# Fitting a nanobody to a MerR-type helix-turn-helix protein

How can one binder suit a surface where leucines and a tryptophan lie among arginines, lysines and glutamates? Covering nonpolar side chains is generally favorable, but taking water away from a charge carries a cost unless a partner replaces it. The target posing this problem is an HTH merR-type domain-containing protein from Candidatus Roizmanbacteria, and the binder is a 118-residue nanobody. All structures and binding outcomes here are computational estimates, and none has been measured.

The target sequence, possibly one domain of the protein: MSDKPKNQPSVSLDNLPDLMTIKEVSHLLRVSPLTIKRWGKKGKLPAIRINSRGDRRYKKEVILRLLGEEKKEE

The starting nanobody: EVQLQASGGGLVQPGGSLRLSCAASGISLRRSMTSWYRQAPGKQREVVATIFAGGGTDYQDSVEGRFTISRDMAKNTVYLQMNSLKPEDTAVYFCNAIHQRGSIETYWGQGTQVTVSS

Numbering runs sequentially along each chain, without an antibody scheme. Each candidate makes one substitution in the current lead, the best design so far, and is compared with it.

## CDR1 and CDR2 at the target's leucines

Problem: Binder M33, in CDR1, rests against target L29, W39 and L67. What happens with M33→Y?

Solution: The substitution is predicted to be deleterious and is dropped. Tyrosine reaches the same residues, so the contacts alone do not explain the result. A flexible methionine may fit among them more comfortably than a rigid ring.

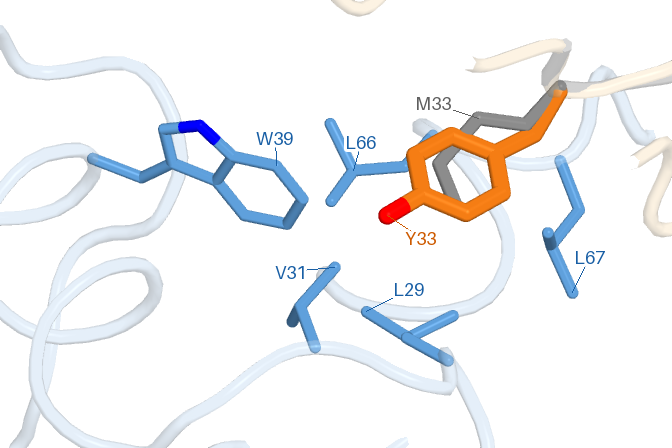
M33→Y beside target L29, W39 and L67, with the old side chain gray, the new one orange and target residues blue. Throughout, dashed lines are the polar contacts of just the one model drawn; the text goes by what most predictions agree on, which may be fewer bonds.

Problem: In CDR2, A53 forms a hydrogen bond with target L66, backbone to backbone. How does A53→G fare?

Solution: It is predicted to be neutral, and alanine stays. The bond survives, the backbone of binder S32 gains one to target L67, and binder I104 loses touch with that leucine. The methyl group appears to matter little to a main-chain contact.

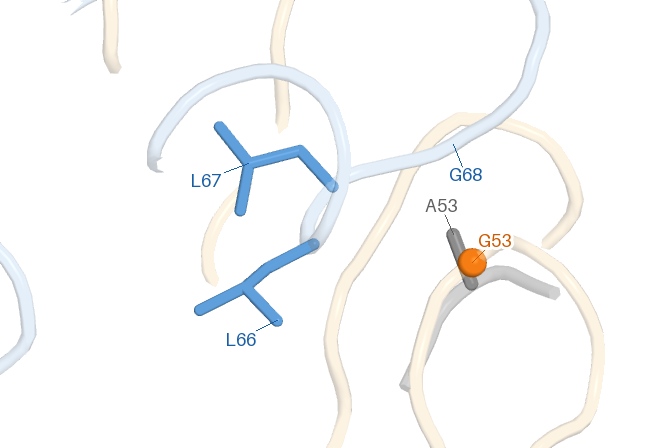
A53→G near target L66, L67 and G68.

## CDR3 and CDR1 along the target's terminal segments

Problem: T106, in CDR3, only grazes target N7, Q8, L28 and R30. What does a negative charge do here, through T106→D?

Solution: The model sees no real difference, and the current lead stands. Aspartate forms a salt bridge with target R30 and hydrogen bonds with N7 and Q8. These may only repay the cost of partly drying the carboxylate.

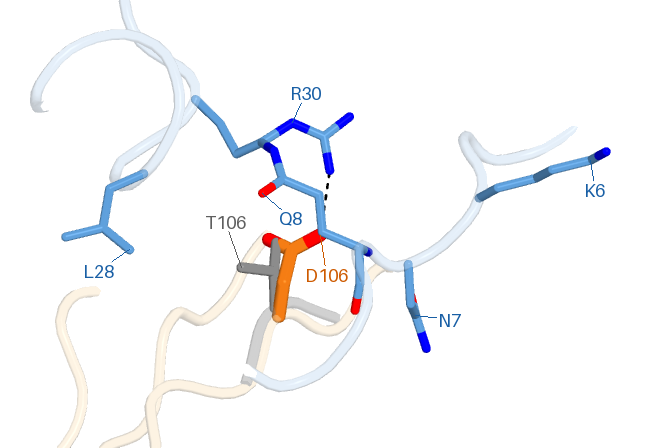
T106→D with target N7, Q8, L28 and R30.

Problem: Q100, also in CDR3, lies against target L13 and E70 and hydrogen-bonds to the E70 backbone. What follows from Q100→H?

Solution: This is a predicted gain, and the candidate becomes the current lead. Histidine settles against target L64 and bonds to its backbone. Binder M33 gains a backbone bond with target L67 but leaves L29, binder I104 reaches target L64, and binder W108 loses its bond to target N7. The ring plausibly suits this helix end by combining a packing surface with a hydrogen-bond donor.

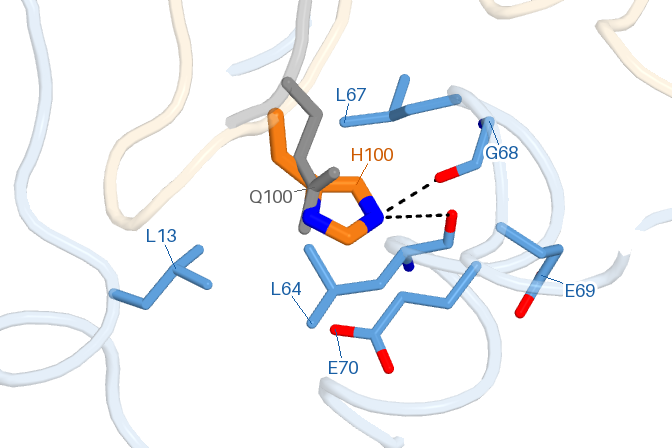
Q100→H among target L13, L64 and E70.

Problem: S32, in CDR1, makes only glancing contact with target L67. How does S32→N compare?

Solution: By the model, the candidate is more likely to bind, so N32 is carried forward with H100. Asparagine hydrogen-bonds to target E70, as does the backbone of binder S28, while binder H100 now meets target L13. The longer amide probably reaches a glutamate that serine cannot.

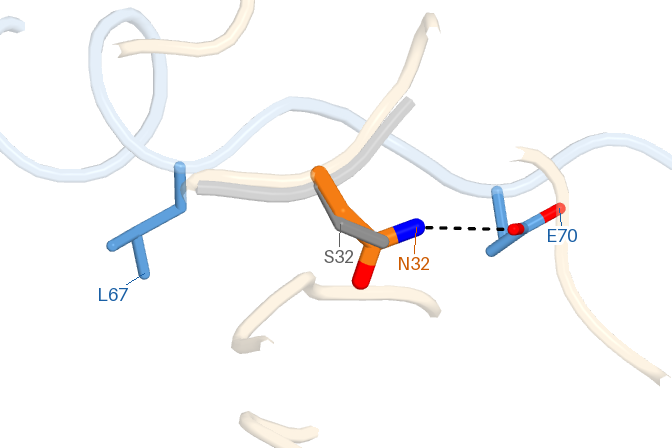
S32→N near target L67 and E70.

Problem: The backbone of G102, in CDR3, hydrogen-bonds to that of target L13. What is the effect of G102→V?

Solution: A predicted loss leaves glycine in place. Valine merely brushes target L13, and the backbone bond disappears. Target E70 also loses its hydrogen bond with binder S28 and its salt bridge with binder R31. The loop may need a conformation that is easy for glycine and strained for a branched residue.

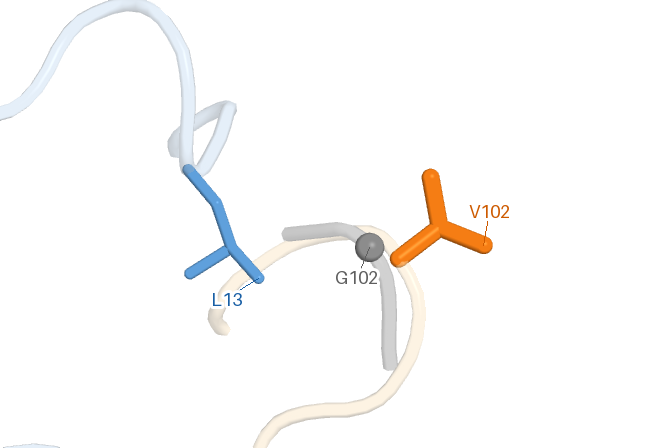
G102→V next to target L13.

## Around the target's tryptophan

Problem: F52, in CDR2, sits against target W39, K44 and L66. What comes of F52→Q?

Solution: The model finds this candidate far less likely to bind, and it is discarded. No reliable arrangement of the complex emerges, so new contacts cannot be described. A polar amide is presumably a poor cover for this largely nonpolar patch.

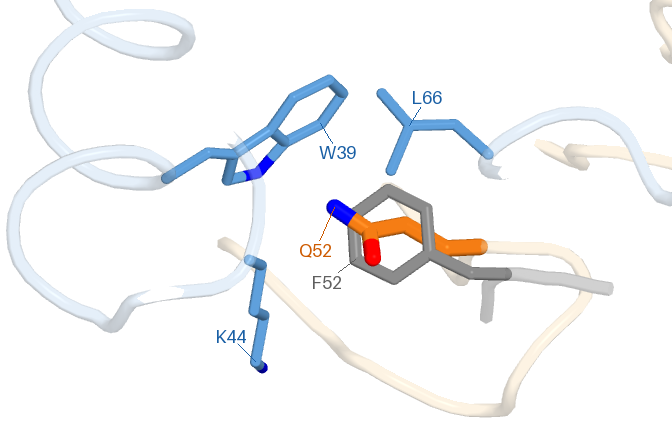
F52→Q with target W39, K44 and L66.

Problem: D58, in CDR2, forms salt bridges with target R38 and K42, hydrogen-bonds to W39, and lies against R38 and W39. How does its uncharged counterpart perform in D58→N?

Solution: The change is predicted to be deleterious, so aspartate remains. Asparagine touches and hydrogen-bonds to target R38 and W39, but the salt bridges are gone. Since the shape hardly changes, the missing charge is the likely cause.

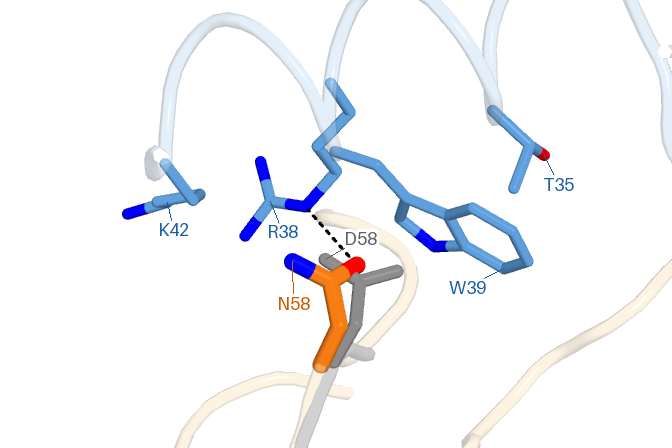
D58→N facing target R38, W39 and K42.

Problem: In the current lead, binder M33 contacts target W39 and L67 and shares a backbone hydrogen bond with L67. What does M33→Y do in this setting?

Solution: It is again a predicted loss, and methionine is kept. Tyrosine preserves the local contacts, but binder S28 and R31 lose their bonds to target E70, and binder G102 loses its bond to target L13. The bulkier ring may nudge the neighboring loops out of position.

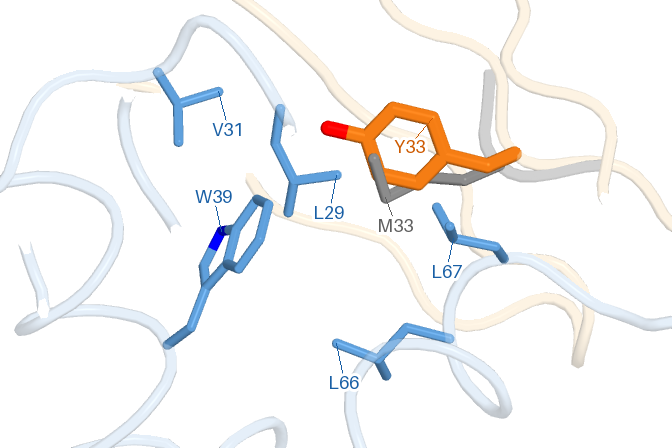
M33→Y amid target L29, V31, W39 and L67.

Problem: G56, in CDR2, is scarcely in contact with target K44. What does G56→D bring?

Solution: The predicted effect is neutral, and the substitution is not adopted. Aspartate forms a salt bridge with target K44, which also bonds to the backbone of binder T57. Competition from water, or the loss of glycine's backbone freedom, may cancel the benefit.

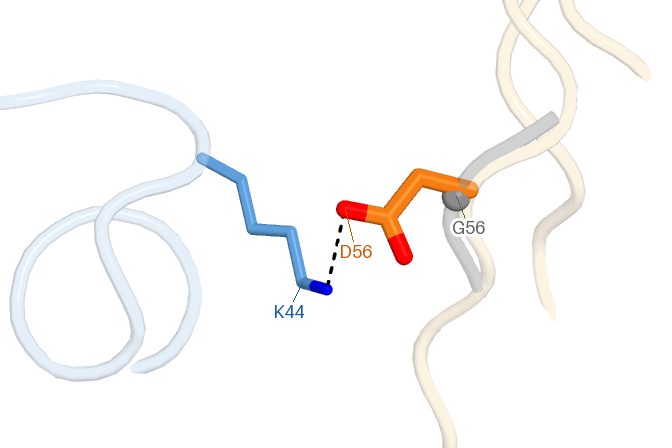
G56→D beside target K44.

Problem: Binder F52 covers target W39, K44 and L66 with an aromatic ring. How does a flexible nonpolar chain compare, in F52→M?

Solution: Binding is less likely, by the model, and phenylalanine stays. Methionine touches the same residues, while binder V47 loses contact with target T35. The setback is smaller than with glutamine, which suggests that nonpolar character supplies part of what this position needs and a flat ring supplies more.

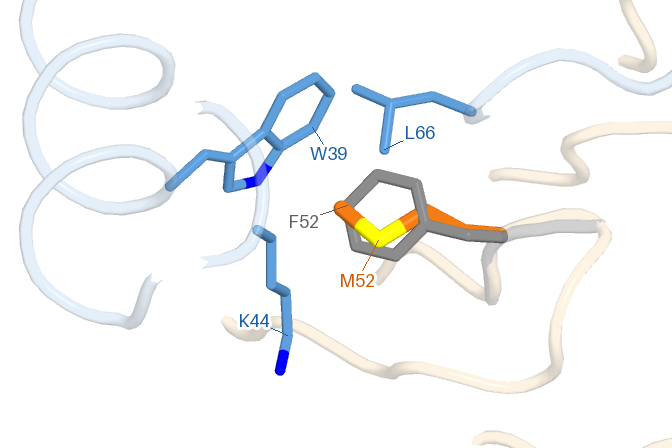
F52→M against target W39, K44 and L66.

## The rim and the basic patch

Problem: Y107, at the end of CDR3, has just a marginal contact with target N7. What results from Y107→N?

Solution: The result is a large predicted loss, and tyrosine is retained. Asparagine is equally peripheral, so direct contacts offer no explanation. Farther away, binder S28, R31 and M33 lose interactions with target E70, E69 and L67, respectively. Tyrosine may support the nanobody's own loop structure.

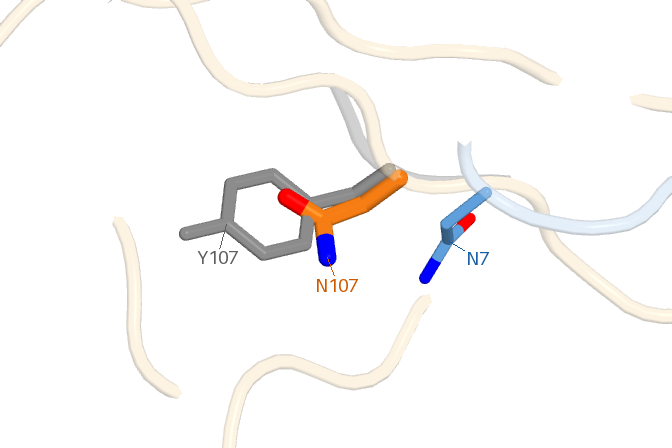
Y107→N near target N7.

Problem: Binder D58 pairs with target R38 and K42 and hydrogen-bonds to W39. What if it becomes nonpolar, through D58→M?

Solution: This is predicted to be strongly deleterious and is set aside. Methionine lies along target R38, W39, K42 and K44 without salt bridges or a hydrogen bond, and CDR1 loses contacts with target E69 and E70. Taken with the asparagine result, this suggests that both charge and hydrogen bonding count, and that extra packing does not replace them.

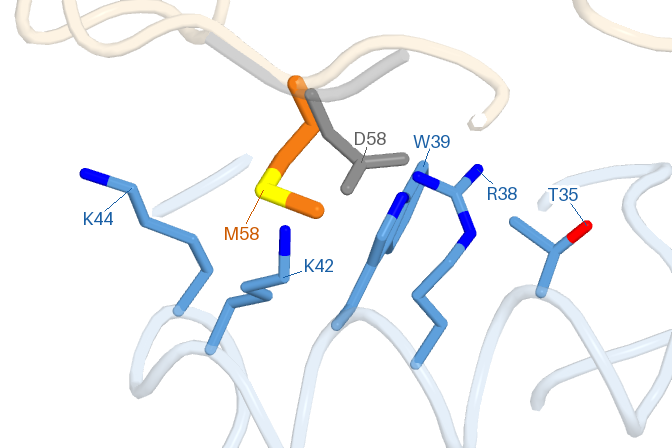
D58→M among target R38, W39, K42 and K44.

## CDR3 between the leucines and the charged tail

Problem: Binder H100 now touches target L13, L64 and E69 and hydrogen-bonds to the backbones of L64, G68 and E70. How does H100→E turn out?

Solution: The candidate is much less likely to bind, by the model, so histidine remains. Glutamate lies against target L13, L64 and L67 with none of those hydrogen bonds, and several CDR1 contacts vanish. Unlike glutamine or histidine, a carboxylate cannot donate to a backbone carbonyl. Its charge is probably also unwelcome among leucines and near target E69 and E70.

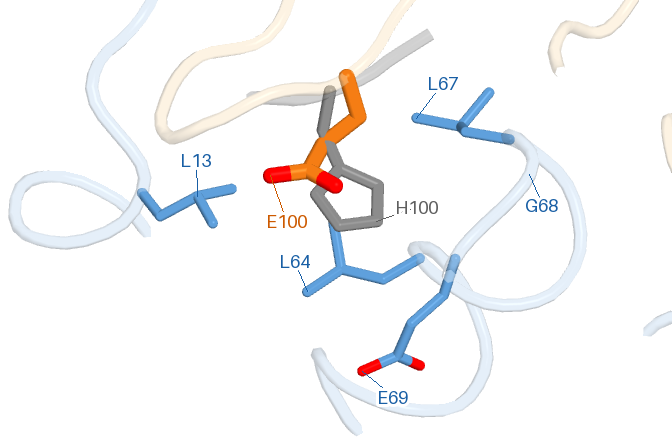
H100→E with target L13, L64, L67 and E69.

Problem: I104, in CDR3, nestles among target L13, L28, L64 and L67, and its backbone bonds to that of target V11. What does the shorter side chain of I104→V do?

Solution: It is predicted to be beneficial, giving a new current lead. Valine keeps the backbone bond and the contacts with target L28 and L67, but gives up L13 and L64. Binder R31 and Y37 gain packing with target E70 and R30, respectively, and binder R101 bonds to the backbone of target K71. A smaller residue may let the surrounding interface settle closer.

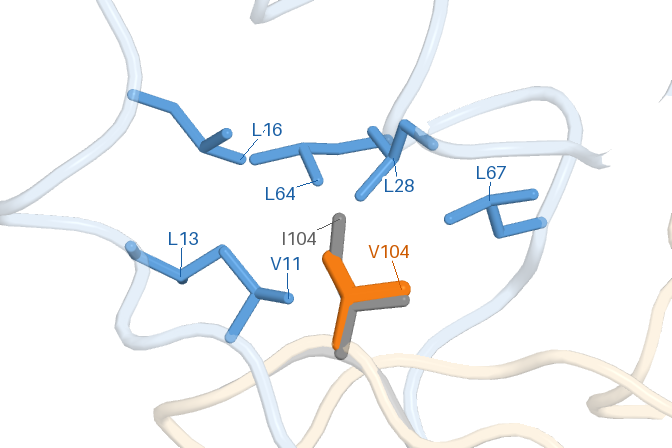
I104→V surrounded by target V11, L13, L28, L64 and L67.

Problem: H99, in CDR3, leans on target E70. What is the outcome of H99→I?

Solution: A large predicted loss keeps histidine in the design. Isoleucine finds no stable contact with the target. Although binder H100 gains contacts with target L67 and G68, binder I27 and R31 lose their packing against the tail's glutamates. The polar ring may help arrange both loops around target E70.

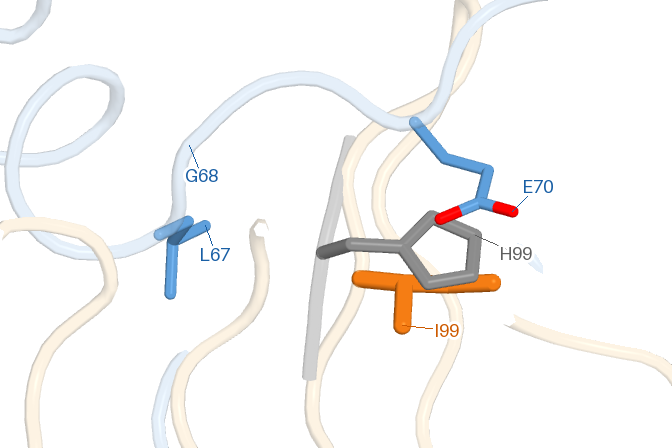
H99→I near target L67, G68 and E70.

## The whole interface

The best design overall carries S32→N/Q100→H/I104→V. By the model, it is far more likely to bind than the starting nanobody, and its interface is predicted with confidence.

Its sequence: EVQLQASGGGLVQPGGSLRLSCAASGISLRRNMTSWYRQAPGKQREVVATIFAGGGTDYQDSVEGRFTISRDMAKNTVYLQMNSLKPEDTAVYFCNAIHHRGSVETYWGQGTQVTVSS

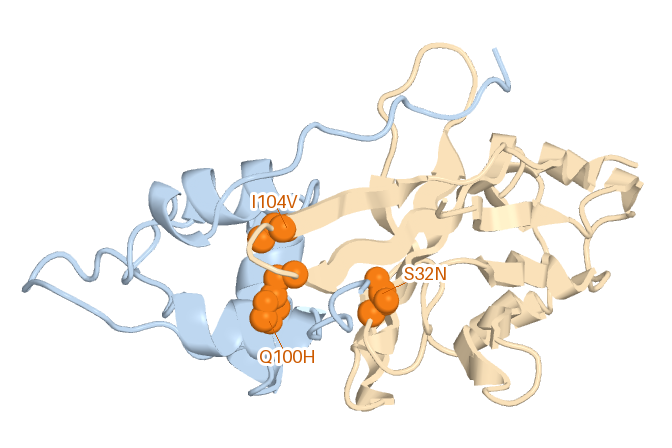
The final complex, with the target pale blue, the binder pale orange and the side chains of S32→N/Q100→H/I104→V as orange spheres.

Around target W39, the predictions favor an aromatic ring at binder position 52, a flexible methionine at 33, and an aspartate at 58 to pair with target R38 and K42. Toward the target's tail, they favor polar side chains that can donate hydrogen bonds: asparagine at 32 and histidines at 99 and 100. Where CDR3 meets the backbone of target V11 and L13, they favor glycine at 102 and a compact valine at 104. Binder Y107 appears worth keeping despite its slight contact with the target.

The predictions argue against tyrosine at 33, valine at 102, isoleucine at 99, a negative charge at 100, and removing either the ring at 52 or the charge at 58. Extra salt bridges from positions 56 and 106 bring no predicted gain, so a new contact is best judged together with its effect on the rest of the interface.